Client: This site offers an exposed strand edge, with backbone groups open to hydrogen bonding, beside greasy patches ringed by charged residues. How does one small protein satisfy all of that? The target is a PsbP C-terminal domain-containing protein from Chlamydomonadales.

Target sequence: MLLAGQPAFADPATEAAPAPVPITRPAPAPAPAFSSTPGMASQLYLDVDFQLLPPSGFNFIDTQPPYDPNRRGPAPEPSPVRVRYDSPDGNTVLSVLVRNAQNLKQSILQTTDISGLGSLEEAAKLLLPRGSRVIAGSVLQVPLPPRQTALGPVELPPKNYYRYELATPNGLHVIMSVAAQKGRIYVCGGSTLEGEVWERDAPVLRAATQSFRLRADGVTFG

Starting minibinder, 66 residues: NNKVIKTFLGETEINGEIETKFKLEQEEPDEEDEELEEYQEFLEAIFNLEPGITYADYYERRRARR

Co-folded model of the target and the binder:
Amino acid sequence: MLLAGQPAFADPATEAAPAPVPITRPAPAPAPAFSSTPGMASQLYLDVDFQLLPPSGFNFIDTQPPYDPNRRGPAPEPSPVRVRYDSPDGNTVLSVLVRNAQNLKQSILQTTDISGLGSLEEAAKLLLPRGSRVIAGSVLQVPLPPRQTALGPVELPPKNYYRYELATPNGLHVIMSVAAQKGRIYVCGGSTLEGEVWERDAPVLRAATQSFRLRADGVTFG
Amino acid sequence: NNKVIKTFLGETEINGEIETKFKLEQEEPDEEDEELEEYQEFLEAIFNLEPGITYADYYERRRARR
Repeated sequence: MLLAGQPAFADPATEAAPAPVPITRPAPAPAPAFSSTPGMASQLYLDVDFQLLPPSGFNFIDTQPPYDPNRRGPAPEPSPVRVRYDSPDGNTVLSVLVRNAQNLKQSILQTTDISGLGSLEEAAKLLLPRGSRVIAGSVLQVPLPPRQTALGPVELPPKNYYRYELATPNGLHVIMSVAAQKGRIYVCGGSTLEGEVWERDAPVLRAATQSFRLRADGVTFG
Repeated sequence: NNKVIKTFLGETEINGEIETKFKLEQEEPDEEDEELEEYQEFLEAIFNLEPGITYADYYERRRARR
């Protein structure tokens, strides 16, 4: 009776004493796994520059400085952390970060695509923490719709995303999806404590990082 | 001395998006030859660091929790 997908481990609920239902703030089961079907934008977190599927079951953390209408002097700099989600126990974090490409000191004046930092492995030297053990990497190519011009549609090259999975020397497991547009580097990255936390949260982190897309010229890919 | 070996693992296509996967292996760490202070904000965000908390402090807190 050890069938794949068999709900045999749902039987522990019948053996265990009925637990009370003390739902104070947890929502019901999160939405199903990420889908790229049209119309899924209602489940996506949308920024003017990017979108992602929020990690299921995580709490949103406001990372921006609070607005103070009585403040004297210049407005506070926005945090480079544009989005942050924390797991309920705080051991897993998913963030979207934005950095100016010139801060990486590469000879890139105006990057429109992450391949401007070089190949997957060349960009890794700029993007990943020193001493990290890279477990895997990939290049995702996302087609862009043709740009409409007075002379008709013009085909565009695909948008590249560099993805990395790594372990840090201090025992964190990290997964990232990195893209560039308009001279900025966008990183959608998640991290956990190693071991059992990674096994629990990897599917949620993969779903969120795999959903990450830049929005170009107001177009969301669909 | 900062060689990264890239080995092709495969390619998949889902909904018109093509992902090419590689194994990446570092042979030796490169030497530090830049100011990496600008990188600290990035590390703080990825590793769940509060502003102003060093990487070492974060690591010690996590070890203590077990």

Consultant: The binder lays its second strand along that edge and rests its first helix on a neighboring hydrophobic surface. Every structure and change in binding discussed here is a computed prediction, not an observation. Each candidate is compared with the parent, meaning the best design so far.

Client: What about E17F/T20D, in the second strand?

Consultant: Binder Glu17 touches target Val142 and forms a salt bridge with Arg213, while binder Thr20 pairs its backbone with target Val139. The predicted loss is large. No reliable pose emerges, so new contacts are unknown. Removing a charge pair and introducing aspartate, a poor strand former, could both contribute.

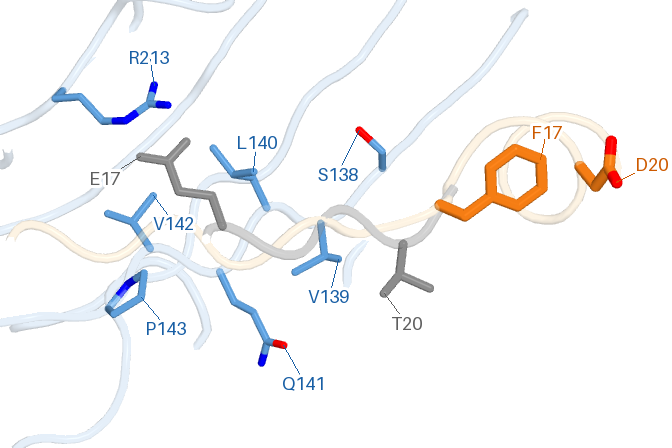
E17F/T20D overlaid on the parent's pose near target Val139, Val142 and Arg213, with old side chains gray, new ones orange and target residues blue. In every panel, a dashed line is a polar contact in that particular model; some don't hold up in repeat predictions, and the text doesn't count them.

Client: And E19M, between those positions?

Consultant: Binder Glu19 hydrogen-bonds to target Ser138 and pairs with the charge of Arg163. Predicted affinity is far lower, and again the binder cannot be placed with confidence. Methionine has similar reach but no carboxylate, which suggests that the polar interactions matter here.

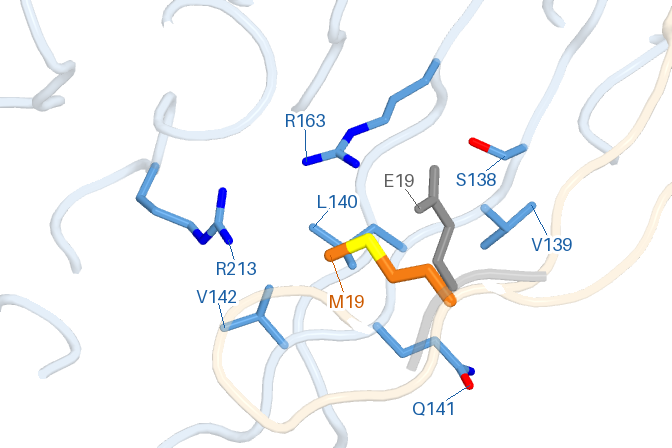
E19M overlaid on the parent's pose, beside target Ser138 and Arg163.

Client: How does N15D/F22Y fare?

Consultant: Binder Asn15, in a loop, has no lasting contact; Phe22 lies against target Leu120 and pairs its backbone with Gly137. Predicted affinity is about unchanged, so the parent stays. Asp15 remains free and Tyr22 keeps both contacts, though the pose shifts and binder Leu36 meets target Lys125. Either ring seems adequate.

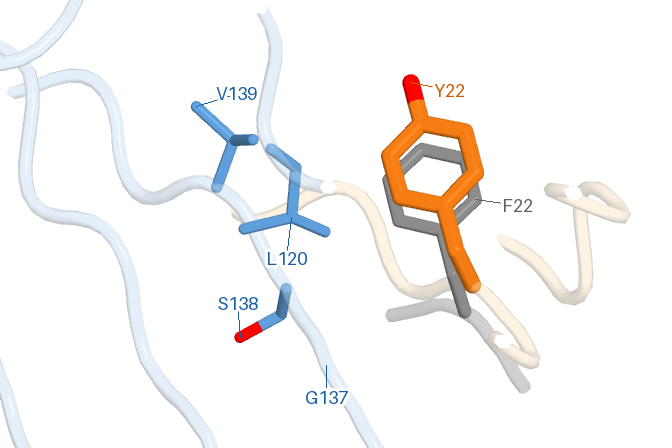
F22Y with target Leu120 and Gly137.

Client: Suppose the tyrosine comes with a helix swap, as F22Y/I46A?

Consultant: Binder Phe22 sits as before, and Ile46 leans on target Leu97. This candidate brings a predicted gain and becomes the parent. Tyr22 preserves the old contacts, while Ala46 makes a backbone hydrogen bond to target Ser95. Binder Leu24, Leu36 and Leu43 pick up target Ala136, Leu104 and Leu97, respectively. A smaller side chain may let the helix settle closer, although I46A is never assessed alone.

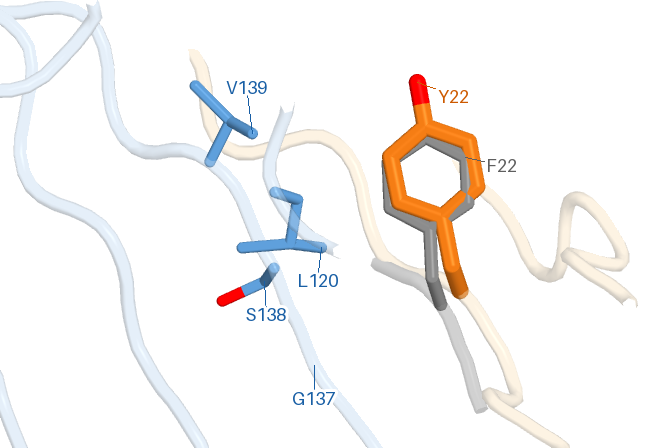
F22Y near target Leu120 and Gly137, with the earlier binder overlaid on the new pose.

Client: What happens with L24I/N48V?

Consultant: On the binder's strand, Leu24 nestles among target Leu120, Val134, Ala136, Gly137 and Tyr164. Binder Asn48, just past the helix, has a backbone hydrogen bond to target Arg84. The result is a predicted loss. Ile24 keeps only Leu120 and Val134, Val48 disengages, and binder Ala45 also loses its bond to Arg84. Branching close to the backbone may fit poorly at either position.

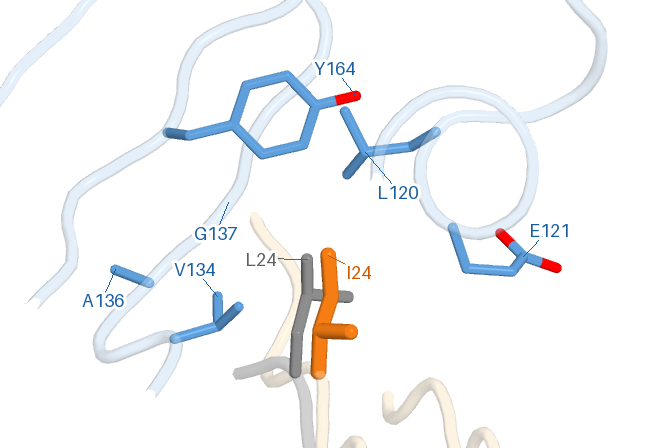
L24I among target Leu120, Val134, Ala136 and Tyr164.

Client: And Y39V, in the first helix?

Consultant: Binder Tyr39 contacts target Leu97, Arg99, Leu104 and Leu127, and hydrogen-bonds to the Leu127 backbone. Predicted affinity is lower. Valine reaches only Leu104, the pose shifts, and several other helix contacts disappear. It is probably too short to span this surface, and it has no hydroxyl to offer.

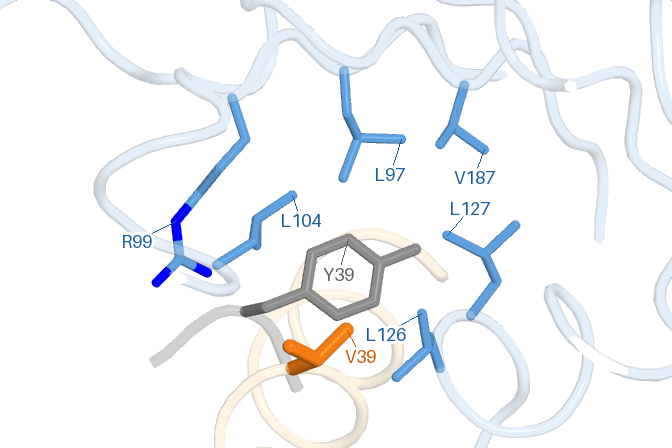
Y39V with target Leu97, Arg99, Leu104 and Leu127.

Client: What does F8Y/Q40Y do?

Consultant: Binder Phe8, in the first strand, has no regular partner. Gln40, in the helix, touches target Pro129 and Arg130 and hydrogen-bonds to the backbone of Leu128 and Arg130. The pair gives a predicted loss. Tyr8 stays unengaged, Tyr40 lies against that loop without the hydrogen bonds, and binder Phe47 leaves target Pro129. Losing the amide is the likelier cause, though the swaps are not separated.

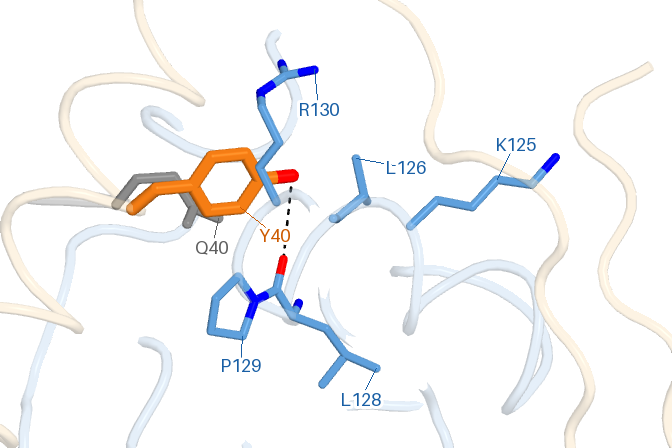
Q40Y beside target Leu128, Pro129 and Arg130.

Client: How about E32N/Y55R?

Consultant: Binder Glu32, in a loop, forms a salt bridge with target Arg130, and Tyr55, in the binder's second helix, rests on target Pro65 and Pro66. Predicted binding holds about level, and neither swap is kept. Asn32 only grazes Arg130, and Arg55 finds no stable contact. These peripheral interactions apparently contribute little.

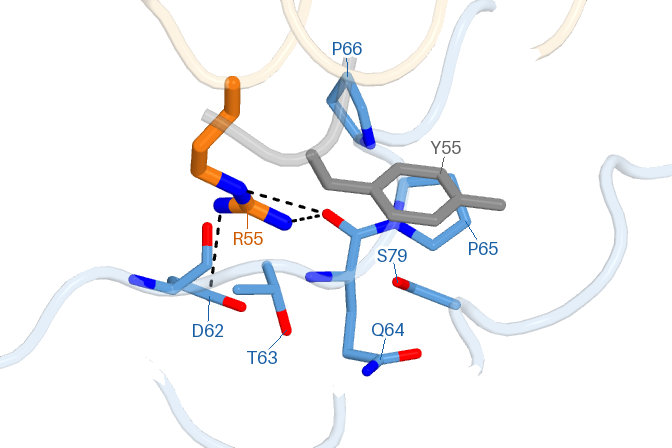
Y55R near target Thr63, Pro65 and Pro66.

Client: What comes of L24A/E28H, both in the second strand?

Consultant: Binder Leu24 occupies its niche around target Leu120 and Val134, whereas binder Glu28 has no persistent contact. Predicted affinity comes out lower. Ala24 touches just target Val134 and Ile135, and His28 meets target Ser132. Binder Lys6 loses its salt bridge to target Glu121, while binder Asp33 gains one to target Lys105. An underfilled niche is plausible, but histidine may share the blame.

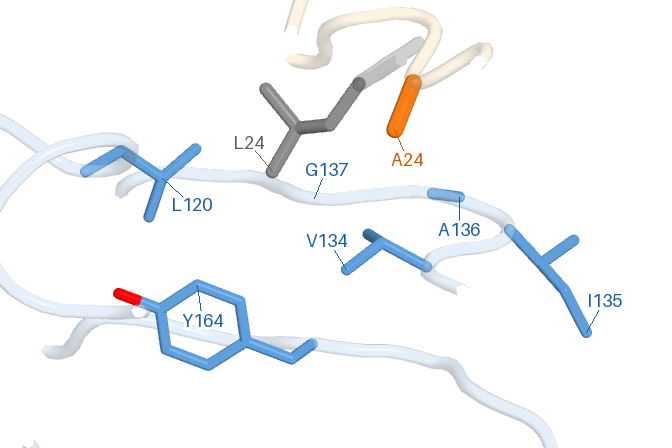
L24A with target Leu120, Val134 and Ile135.

Client: And Q26Y/E28S, on the same strand?

Consultant: Binder Gln26 only brushes target Val134, and binder Glu28 is still unpartnered. There is a predicted gain, so both swaps carry forward. Tyr26 covers target Ala124, Lys125, Leu128 and Val134 and pairs its backbone with Val134. Ser28 pairs with target Ser132 and hydrogen-bonds to the backbone of Pro129 and Gly131. Together they appear to lengthen the strand pairing and bury more hydrophobic surface, despite small contact losses elsewhere.

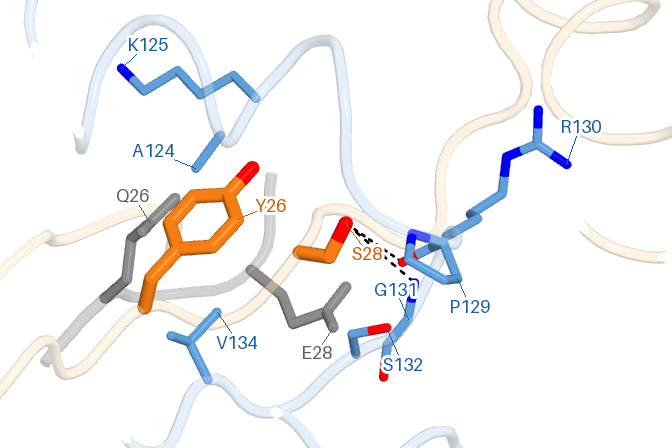
Q26Y/E28S with target Ala124, Lys125, Gly131, Ser132 and Val134.

Client: What about D30Y, in the loop that follows?

Consultant: Binder Asp30 skims target Arg130 and Gly131. The prediction is essentially a tie, and the parent stands. Tyr30 rests against Gly131, which presumably offers a large ring little to grip.

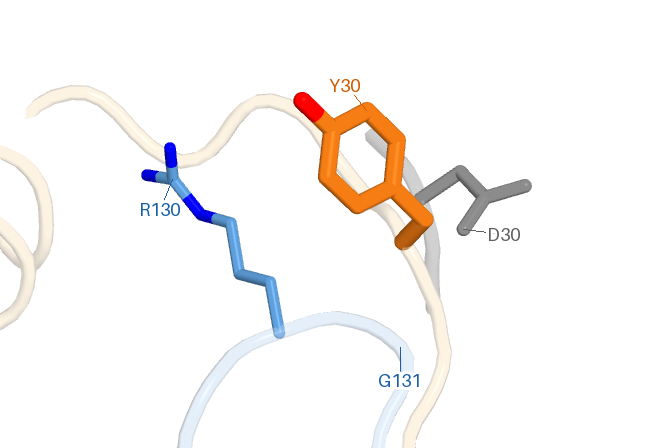
D30Y beside target Arg130 and Gly131.

Client: How does S28I compare?

Consultant: Binder Ser28 has those hydrogen bonds to target Pro129, Gly131 and Ser132. Predicted affinity is higher, making this the parent. Ile28 gives up the hydroxyl's bonds but pairs its backbone with target Gly131 and Ser132, and its side chain meets Ala124, Lys125, Leu128 and Val134. Binder Tyr26 cedes Ala124 and Lys125 and bonds to the backbone of target Glu121. Isoleucine favors strands and is hydrophobic, so it probably serves both the pairing and the patch.

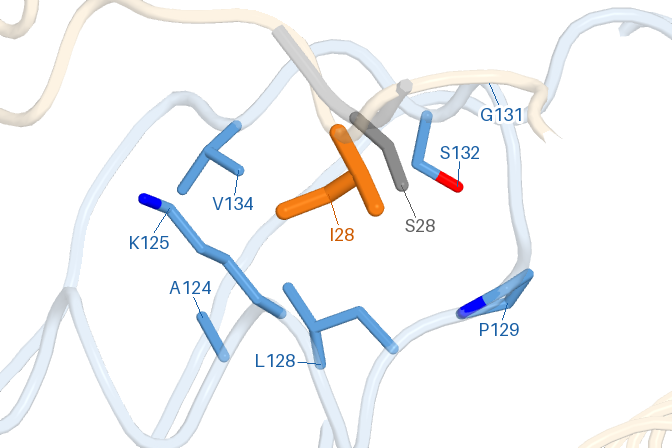
S28I among target Ala124, Lys125, Leu128, Ser132 and Val134.

Client: And L36M, back in the first helix?

Consultant: Binder Leu36 touches target Leu104 and Leu126. Predicted affinity hardly moves, so leucine stays. Met36 keeps both and adds target Lys105, while binder Gln40 slips off target Pro129. The two hydrophobic side chains seem to do much the same job.

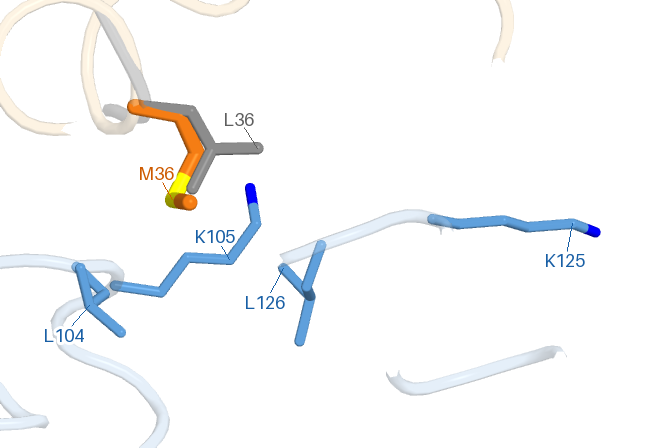
L36M with target Leu104, Lys105 and Leu126.

Client: What is the effect of Y39I/L49Q?

Consultant: Binder Tyr39 still bridges target Leu97, Arg99, Leu104 and Leu127. Binder Leu49, in the loop after the helix, contacts target Asn91, Thr92, Val93, Leu172 and Leu193. This is a predicted loss. Ile39 retains only Leu104. Gln49 hydrogen-bonds to the backbone of target Asn91 and Ser191 but lets go of Thr92, Val93 and Leu193. Reduced packing at either position could explain it, and since Y39V alone is unfavorable, the cost of glutamine remains uncertain.

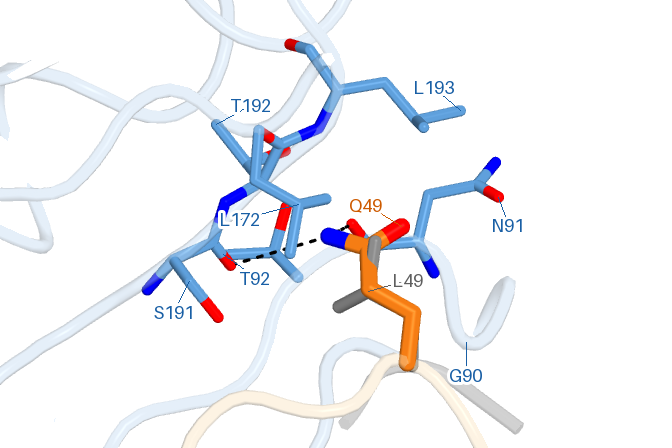
L49Q near target Asn91, Leu172, Ser191 and Leu193.

Client: How about L24M?

Consultant: Binder Leu24 now touches target Leu120, Val134, Ala136 and Gly137, with a backbone bond to Ile135. No appreciable change is predicted, and the parent remains. Met24 keeps most of this, trading Gly137 for target Glu121. Like leucine, and unlike alanine or isoleucine, it combines length with no branch beside the backbone, which may be what fits.

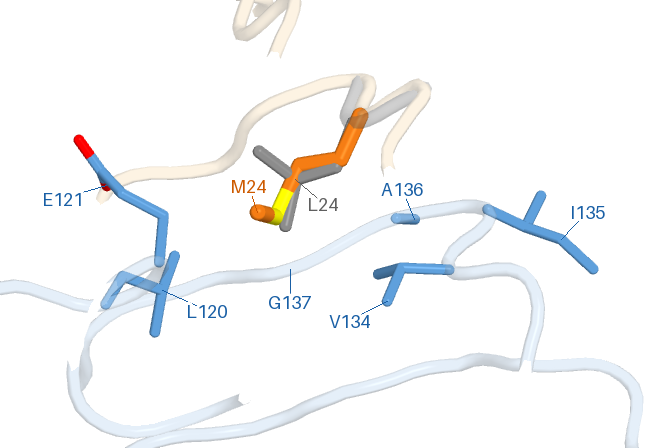
L24M with target Leu120, Glu121, Val134 and Ala136.

Client: And A46V?

Consultant: Binder Ala46 makes its backbone hydrogen bond to target Ser95. With valine, predicted affinity is lower. That bond disappears, leaving glancing contacts with target Val81, Arg84, Val93 and Ser95, and binder Ala45 loses its bond to Arg84. As with the original isoleucine, extra bulk may hold the helix away from the target.

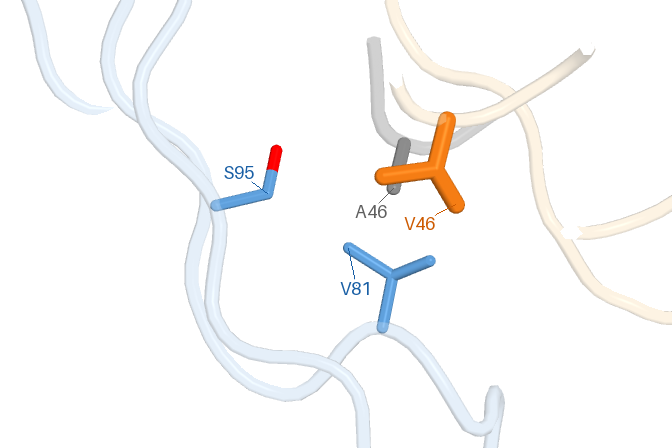
A46V beside target Val81 and Ser95.

Client: Which design ranks best overall?

Consultant: The one carrying F22Y/Q26Y/E28I/I46A. It shows a large predicted gain over the start, and its interface is modelled with confidence.

Final sequence: NNKVIKTFLGETEINGEIETKYKLEYEIPDEEDEELEEYQEFLEAAFNLEPGITYADYYERRRARR

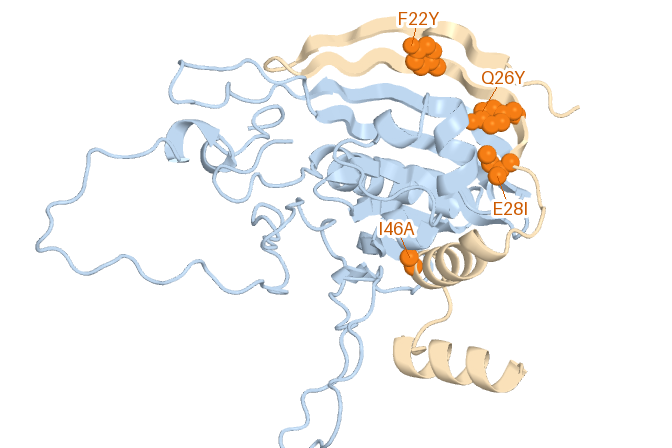
The whole final complex, with the target pale blue, the binder pale orange and side chains that differ from the start as orange spheres.

Client: So what does this target want from a binder?

Consultant: The predictions favor a long strand paired with the target's edge from Gly131 to Gln141. At one end, keep binder Glu19 facing target Arg163, and probably binder Glu17 facing target Arg213. Farther along, the binder does best with hydrophobic side chains: an aromatic ring at 22, leucine or methionine at 24, and isoleucine at 28 alongside tyrosine at 26.

On the binder's helix, they favor leucine or methionine at 36, tyrosine at 39 for its reach and hydroxyl, and a small alanine at 46. Binder Phe42, Leu43 and Phe47 supply further packing but are never varied. Gln40, Asn48 and Leu49 look worth keeping, though that evidence comes from paired swaps, while positions 30, 32 and 55 seem tolerant. Avoid removing the charge at 19, placing short aliphatic residues at 39 or adding branched bulk at 46, and be wary of alanine or isoleucine at 24 and aspartate at 20.